The target is an NAD-dependent epimerase/dehydratase family protein from Brevibacillus.

Target sequence: MGFRQDLLPIQTKFMRELHINHIIVRFGPVYGKNSNGLWDKRTSAMMQQLGEGKEMVRTSNLYKSFIHVEDLAAALHELVDSEYTGTIHLGPSEKESYYSFHWKMAGMLGLNQELIKDNQLAPDEARKLGIPLDTSLDTTIARRMLTRSFRQTSR

Starting nanobody, numbered sequentially: QVQLVESGGGSVQAGGSLRLSCAASGSILSFSAVGWFRQAPGKEREGVAALIIDIERPYYADSVKGRFTVSLDNAKNTVYLQMNSLKPEDTALYYCAALRRSISGPLKPEFYDYWGQGTQVTVSA

Every structure here is modeled, and every binding outcome is a prediction from that model, not a measurement.

The first variant, p.Ser32Ala + p.Asp54Ser + p.Glu56Asp + p.Gly105Arg, is predicted to bind more tightly than the starting design. The binder shifts, and Ser54 in CDR2 lies against a target strand, touching Val57 and Arg58, pairing backbones with Thr59 and hydrogen bonding to Thr59 and Asn119. Position 56 moves its salt bridge from target Lys41 to Arg42 and meets Tyr98. Ala32 in CDR1 trades a hydrogen bond to target Asn119 for contact with Val57, while Arg105 in CDR3 pairs with target Glu125. A closer fit to the strand may explain the gain, though no change is isolated. This variant becomes the template, the design on which further changes are made.

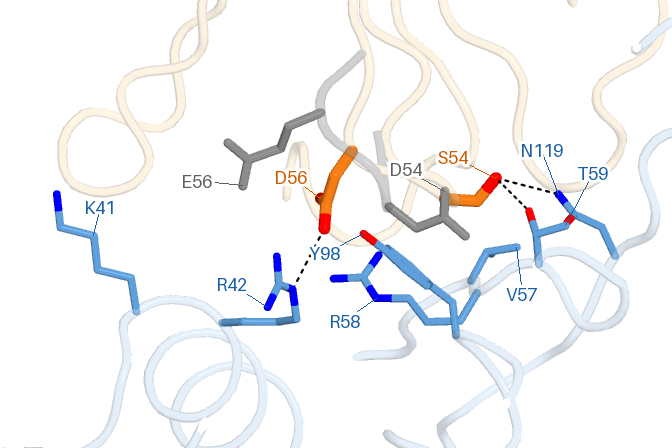
Changes p.Asp54Ser + p.Glu56Asp near target Lys41, Arg42 and Thr59, with old side chains gray, new ones orange and target residues blue. In every panel, a dashed line is a polar contact in that particular model; only those that persist from model to model count as bonds in the text.

With p.Ile55Met + p.Asp56Leu + p.Tyr59Phe + p.Arg101Lys, the nanobody is predicted to bind far more weakly. It has no reliable placement, so only the old contacts offer clues. Leucine cannot keep the salt bridge to target Arg42, and methionine may fit poorly where Ile55 nestles among target Thr59, Leu62 and Ile131.

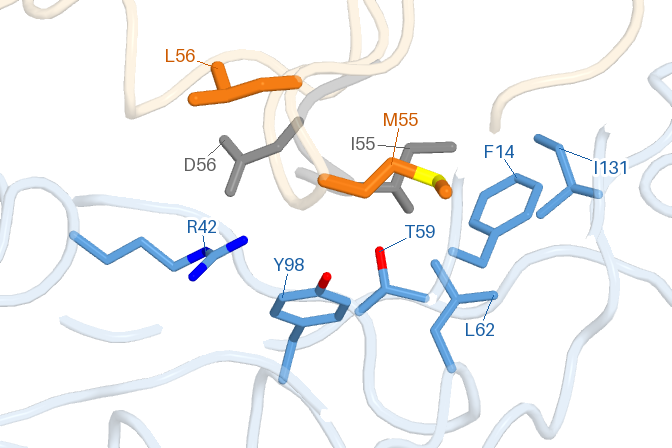
Changes p.Ile55Met + p.Asp56Leu near target Arg42, Leu62 and Tyr98.

Predicted binding stays about level for p.Ser27Arg + p.Leu29Asn + p.Ser104Ala + p.Pro106Ile. Arg27 exchanges a hydrogen bond to target Gln49 for a salt bridge to Glu52, while Asn29 and Ile106 still touch target Gln49 and Leu129, respectively. These look like even trades, and the template stands.

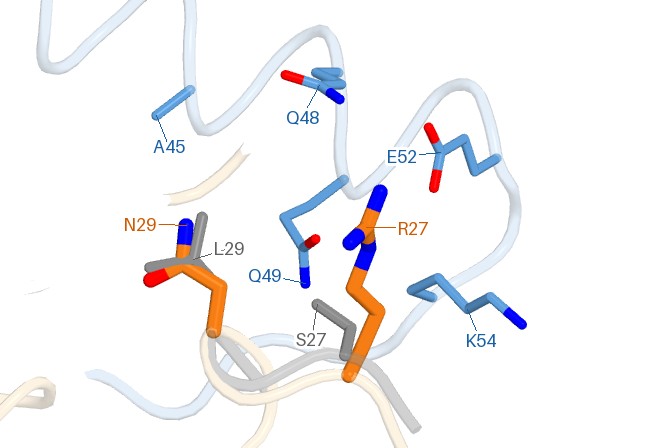
Changes p.Ser27Arg + p.Leu29Asn beside target Gln49, Glu52 and Lys54.

The variant p.Tyr59Phe + p.Arg100Gly + p.Arg101Pro + p.Ser104Gly is predicted to bind much more weakly. Arg101 in the template stretches across target Val57 and Lys117 to form a salt bridge with Asp118. Proline retains only a backbone hydrogen bond to target Asn119. That loss is a plausible cause, and two new glycines may also loosen CDR3.

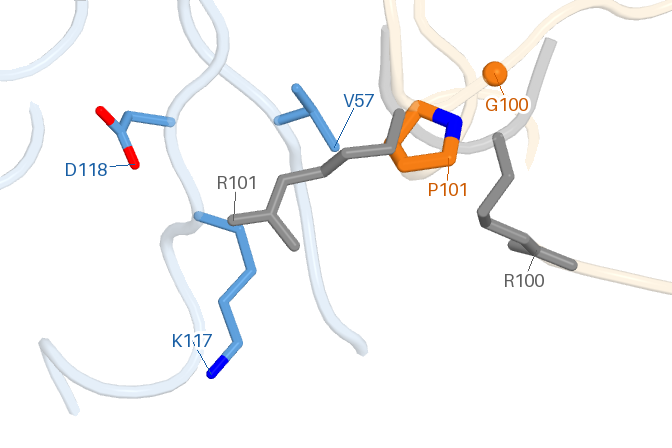
Changes p.Arg100Gly + p.Arg101Pro near target Val57, Lys117 and Asp118.

For p.Ser54Phe + p.Asp56Ile + p.Ile103Met, the prediction is far weaker binding, with no dependable pose. A phenyl ring cannot make the hydrogen bonds of the Ser54 hydroxyl and may crowd the target strand. Ile56 also lacks the charge that complements target Arg42.

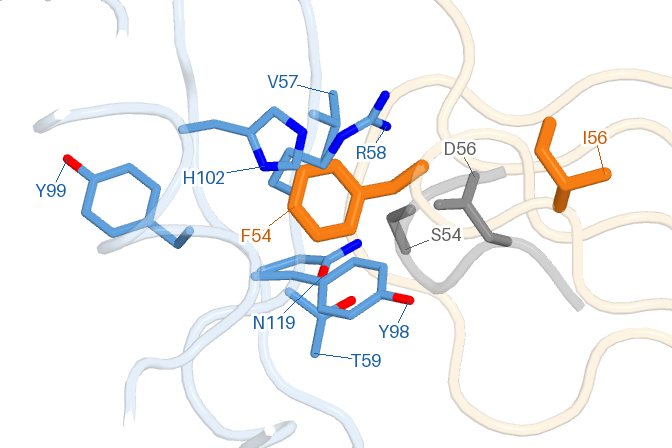
Changes p.Ser54Phe + p.Asp56Ile laid onto the template's pose, near target Thr59 and Tyr98.

Combining p.Leu29Asp + p.Arg57Tyr + p.Arg100Lys + p.Phe111Ala leaves predicted binding essentially unchanged. Asp29 gains a salt bridge to target Arg58 and a backbone bond to Val57, and binder Tyr57 touches target Ile131 as well as Phe14. However, binder Ser30 and Ile53 lose hydrogen bonds, perhaps cancelling the gains. The changes are not kept.

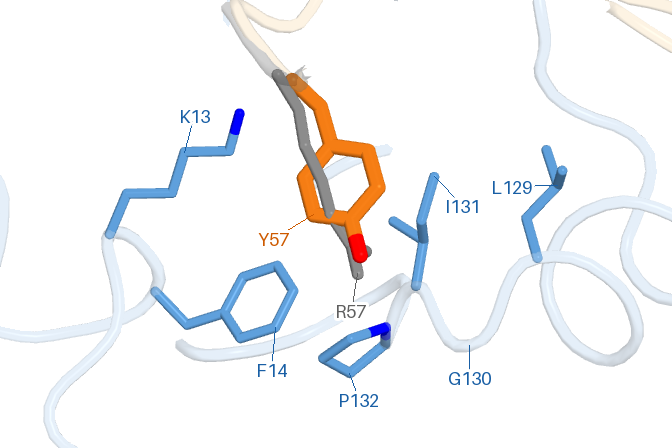
Change p.Arg57Tyr beside target Phe14 and Ile131.

A nanobody carrying p.Ser54Ile + p.Asp56Phe + p.Ile103Tyr is predicted to bind far more weakly. Its position is uncertain, but two small polar CDR2 residues have become large and hydrophobic. They probably suit the polar groups of target Thr59, Asn119 and Arg42 poorly.

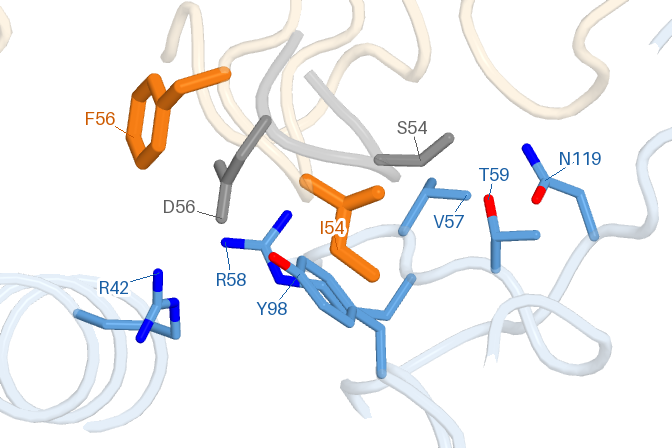
Changes p.Ser54Ile + p.Asp56Phe laid onto the template's pose, near target Arg42, Thr59 and Asn119.

The variant p.Ser54Phe + p.Tyr59Val + p.Ile103Trp is also predicted to bind much more weakly, and cannot be placed reliably. Binder Asp56 is intact this time, which points toward position 54. Still, tryptophan could be too large where Ile103 rests on target Asn119 and Leu121.

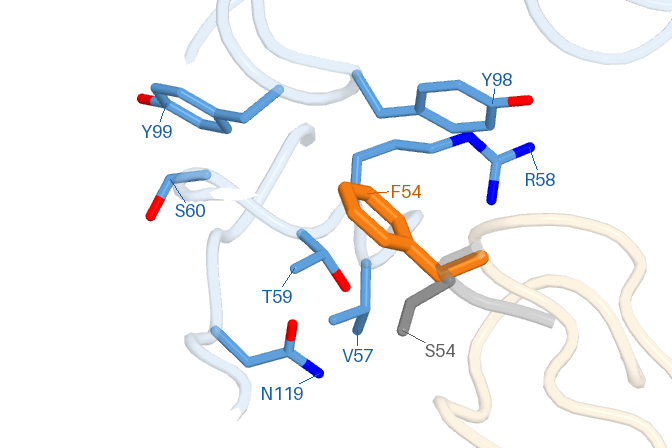
Change p.Ser54Phe laid onto the template's pose, near target Val57, Arg58 and Thr59.

With p.Leu29Ile + p.Ser54Thr + p.Arg101Asn + p.Ser102Lys, predicted binding falls sharply and no clear pose emerges. Threonine keeps a hydroxyl, so even an added methyl may be unwelcome at binder position 54. Losing the Arg101 salt bridge to target Asp118 could also contribute.

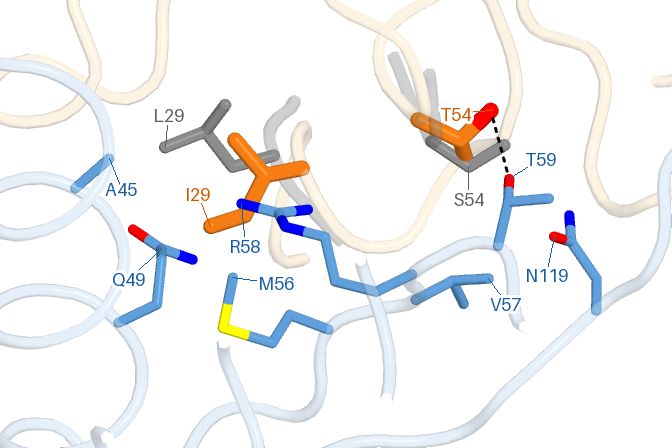
Changes p.Leu29Ile + p.Ser54Thr near target Gln49, Thr59 and Asn119.

Next, p.Ser27Ile + p.Ser54Leu + p.Tyr59Asn is predicted to bind far more weakly. No trustworthy complex shows why. Leucine may crowd the target strand at Thr59, and Ile27 cannot reproduce the serine's hydrogen bond to target Gln49.

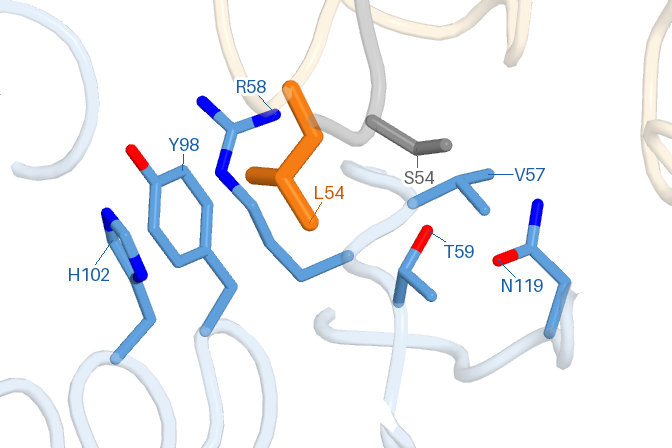
Change p.Ser54Leu laid onto the template's pose, near target Arg58, Thr59 and Asn119.

The variant p.Ser30Glu + p.Tyr59Thr + p.Arg101Trp is predicted to bind about as tightly as the template, which stays. Trp101 loses the salt bridge to target Asp118 yet still covers Val57 and Lys117, and binder Arg100 finds target Glu55. Charge at position 101 thus seems dispensable in this setting. So does the ring at binder position 59, where threonine only grazes target Leu129.

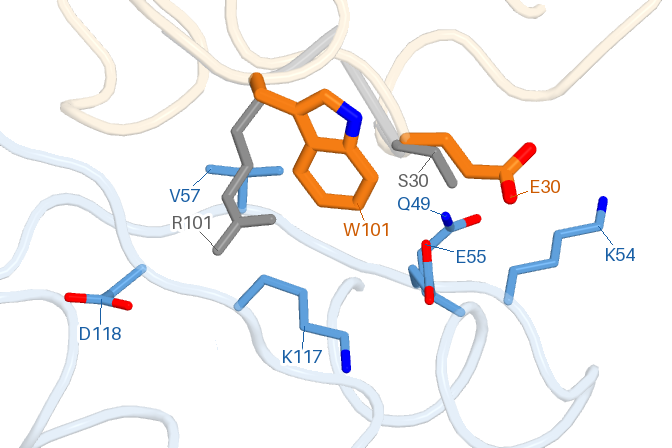
Changes p.Ser30Glu + p.Arg101Trp near target Lys54, Val57 and Lys117.

Given p.Ser30Asn + p.Ser104Arg + p.Arg105Thr, the nanobody is predicted to bind more weakly. Asn30 gives up hydrogen bonds to target Gln49 and the Glu55 backbone, and binder Ile55 loses contact with target Ile131. Arg104 takes over the salt bridge to target Glu125, and Thr105 hydrogen bonds to the same residue, apparently without making up the difference.

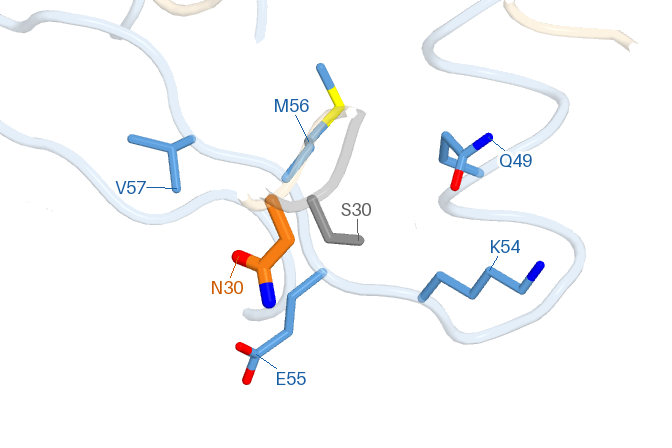
Change p.Ser30Asn beside target Gln49 and Glu55.

For p.Leu29Asn + p.Ser30Lys + p.Asp56Glu + p.Lys108Ser, much weaker binding is predicted, and the pose is unresolved. Lys30 may bring positive charge too near target Lys54. Glu56 forms a salt bridge in the starting design, but its extra length may not suit the shifted template.

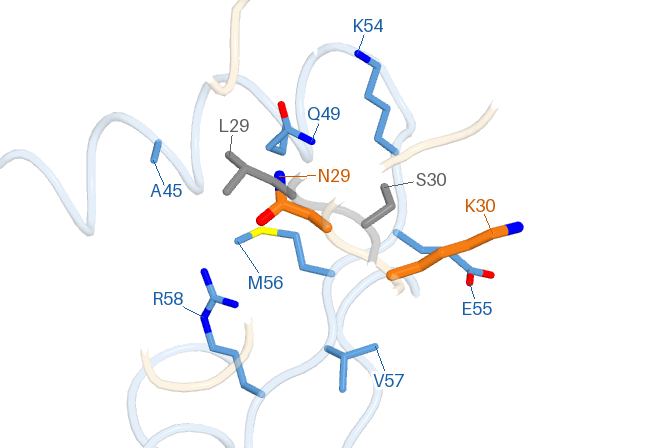
Changes p.Leu29Asn + p.Ser30Lys near target Gln49, Lys54 and Glu55.

The combination p.Ala32Leu + p.Asp56Gly + p.Tyr59Phe + p.Ser104Ala is predicted to bind far more weakly, again without a credible pose. Leucine may overfill the space where Ala32 meets target Val57, and glycine has no side chain to offer target Arg42 or Tyr98.

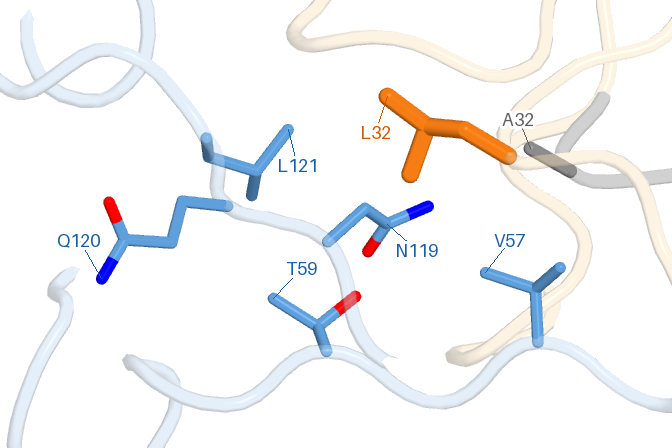
Change p.Ala32Leu near target Val57 and Asn119.

With p.Arg57Tyr + p.Ser104Thr + p.Arg105Gly, the nanobody is predicted to bind more tightly, and this variant becomes the template. Binder Tyr57 spans target Phe14 and Ile131, a hydrophobic patch suited to a ring. Gly105 replaces the salt bridge to target Glu125 with a backbone hydrogen bond and removes a positive charge near target Lys128, while Thr104 makes little contact. Better packing and less repulsion may both help. Tyr57 also appears in an earlier neutral variant, so it cannot simply take the credit.

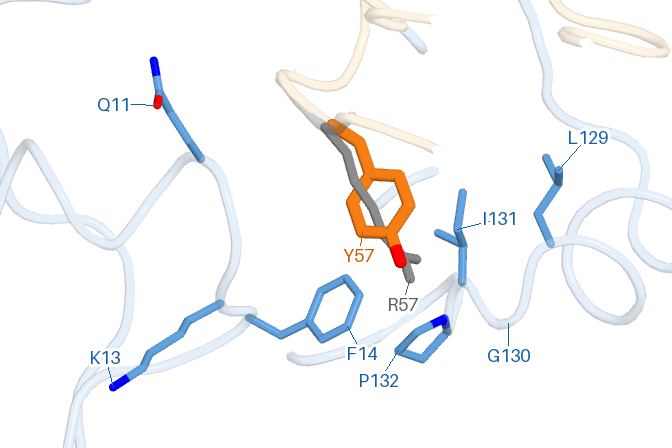
Change p.Arg57Tyr among target Phe14, Leu129 and Ile131.

Against this template, p.Ser30Asn + p.Ile55Leu + p.Tyr59Trp + p.Arg101Leu is predicted to bind much more weakly. Leu101 no longer reaches target Lys117 or Asp118, Leu55 misses target Ile131, and Asn30 drops the bond to the target's Glu55 backbone. Losses in all three binder loops probably add up.

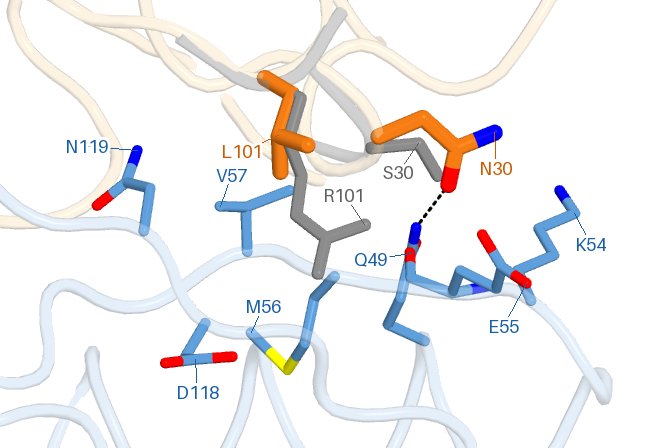
Changes p.Ser30Asn + p.Arg101Leu near target Gln49, Val57 and Asp118.

The variant p.Ile53Gln + p.Ser54Lys + p.Arg100His + p.Pro106Phe shows a large drop in predicted binding and has no well-defined pose. In the template, the backbones of Ile53 and Ser54 bond to target Arg58 and Thr59. A long, positive lysine beside that arginine could disrupt this close approach.

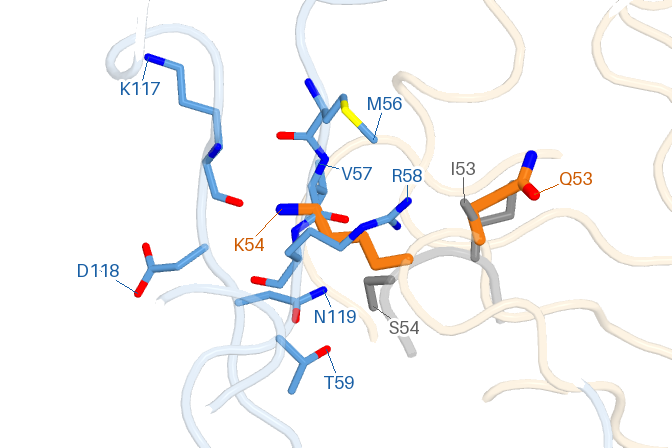
Changes p.Ile53Gln + p.Ser54Lys laid onto the template's pose, near target Arg58 and Thr59.

A nanobody with p.Ile103Asn + p.Gly105Arg + p.Pro109Ala is predicted to bind more weakly. Asn103 gains hydrogen bonds to target Asn119 and Gln120, but binder Ser54 loses its bond to Asn119 and one to target Thr59. Arg105 regains both the salt bridge to target Glu125 and the proximity to Lys128. The new polar contacts seem to come at the expense of better ones.

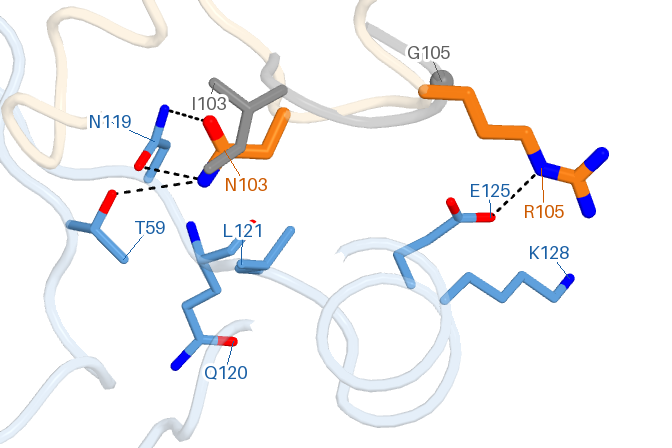
Changes p.Ile103Asn + p.Gly105Arg near target Asn119, Glu125 and Lys128.

The best design overall carries p.Ser32Ala + p.Asp54Ser + p.Glu56Asp + p.Arg57Tyr + p.Ser104Thr, with position 105 back at glycine. Its interface is modeled with confidence, and it is predicted to bind far more tightly than the starting nanobody.

Final sequence: QVQLVESGGGSVQAGGSLRLSCAASGSILSFAAVGWFRQAPGKEREGVAALIISIDYPYYADSVKGRFTVSLDNAKNTVYLQMNSLKPEDTALYYCAALRRSITGPLKPEFYDYWGQGTQVTVSA

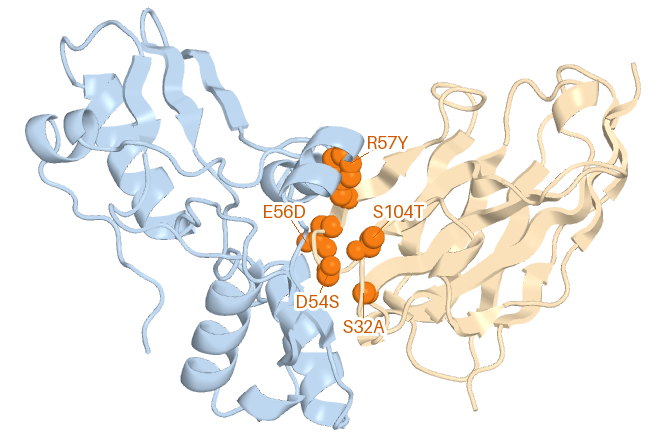
The final complex, with the target pale blue, the binder pale orange and side chains that differ from the start as orange spheres.

Because the changes always come in groups, preferences at single positions are inferences. The predictions favor an interface centered on CDR2: a small, polar Ser54 against the target strand from Val57 to Thr59, a short, acidic Asp56 facing target Arg42, and hydrophobic packing from Ile55 and Tyr57 over target Leu62, Ile131 and Phe14. In CDR3, they favor a residue 101 large enough to cover target Val57 and Lys117, a nonpolar Ile103 on target Leu121, and glycine at 105. In CDR1, they favor a small Ala32 and a hydrogen-bonding Ser30, while positions 27 and 29 allow some variety.

The predictions argue most consistently against enlarging binder Ser54 or replacing Asp56, since every variant that does either loses a reliable pose. More tentatively, they disfavor bulk at binder position 32, shorter side chains at 101, and positive charge beside target Lys128.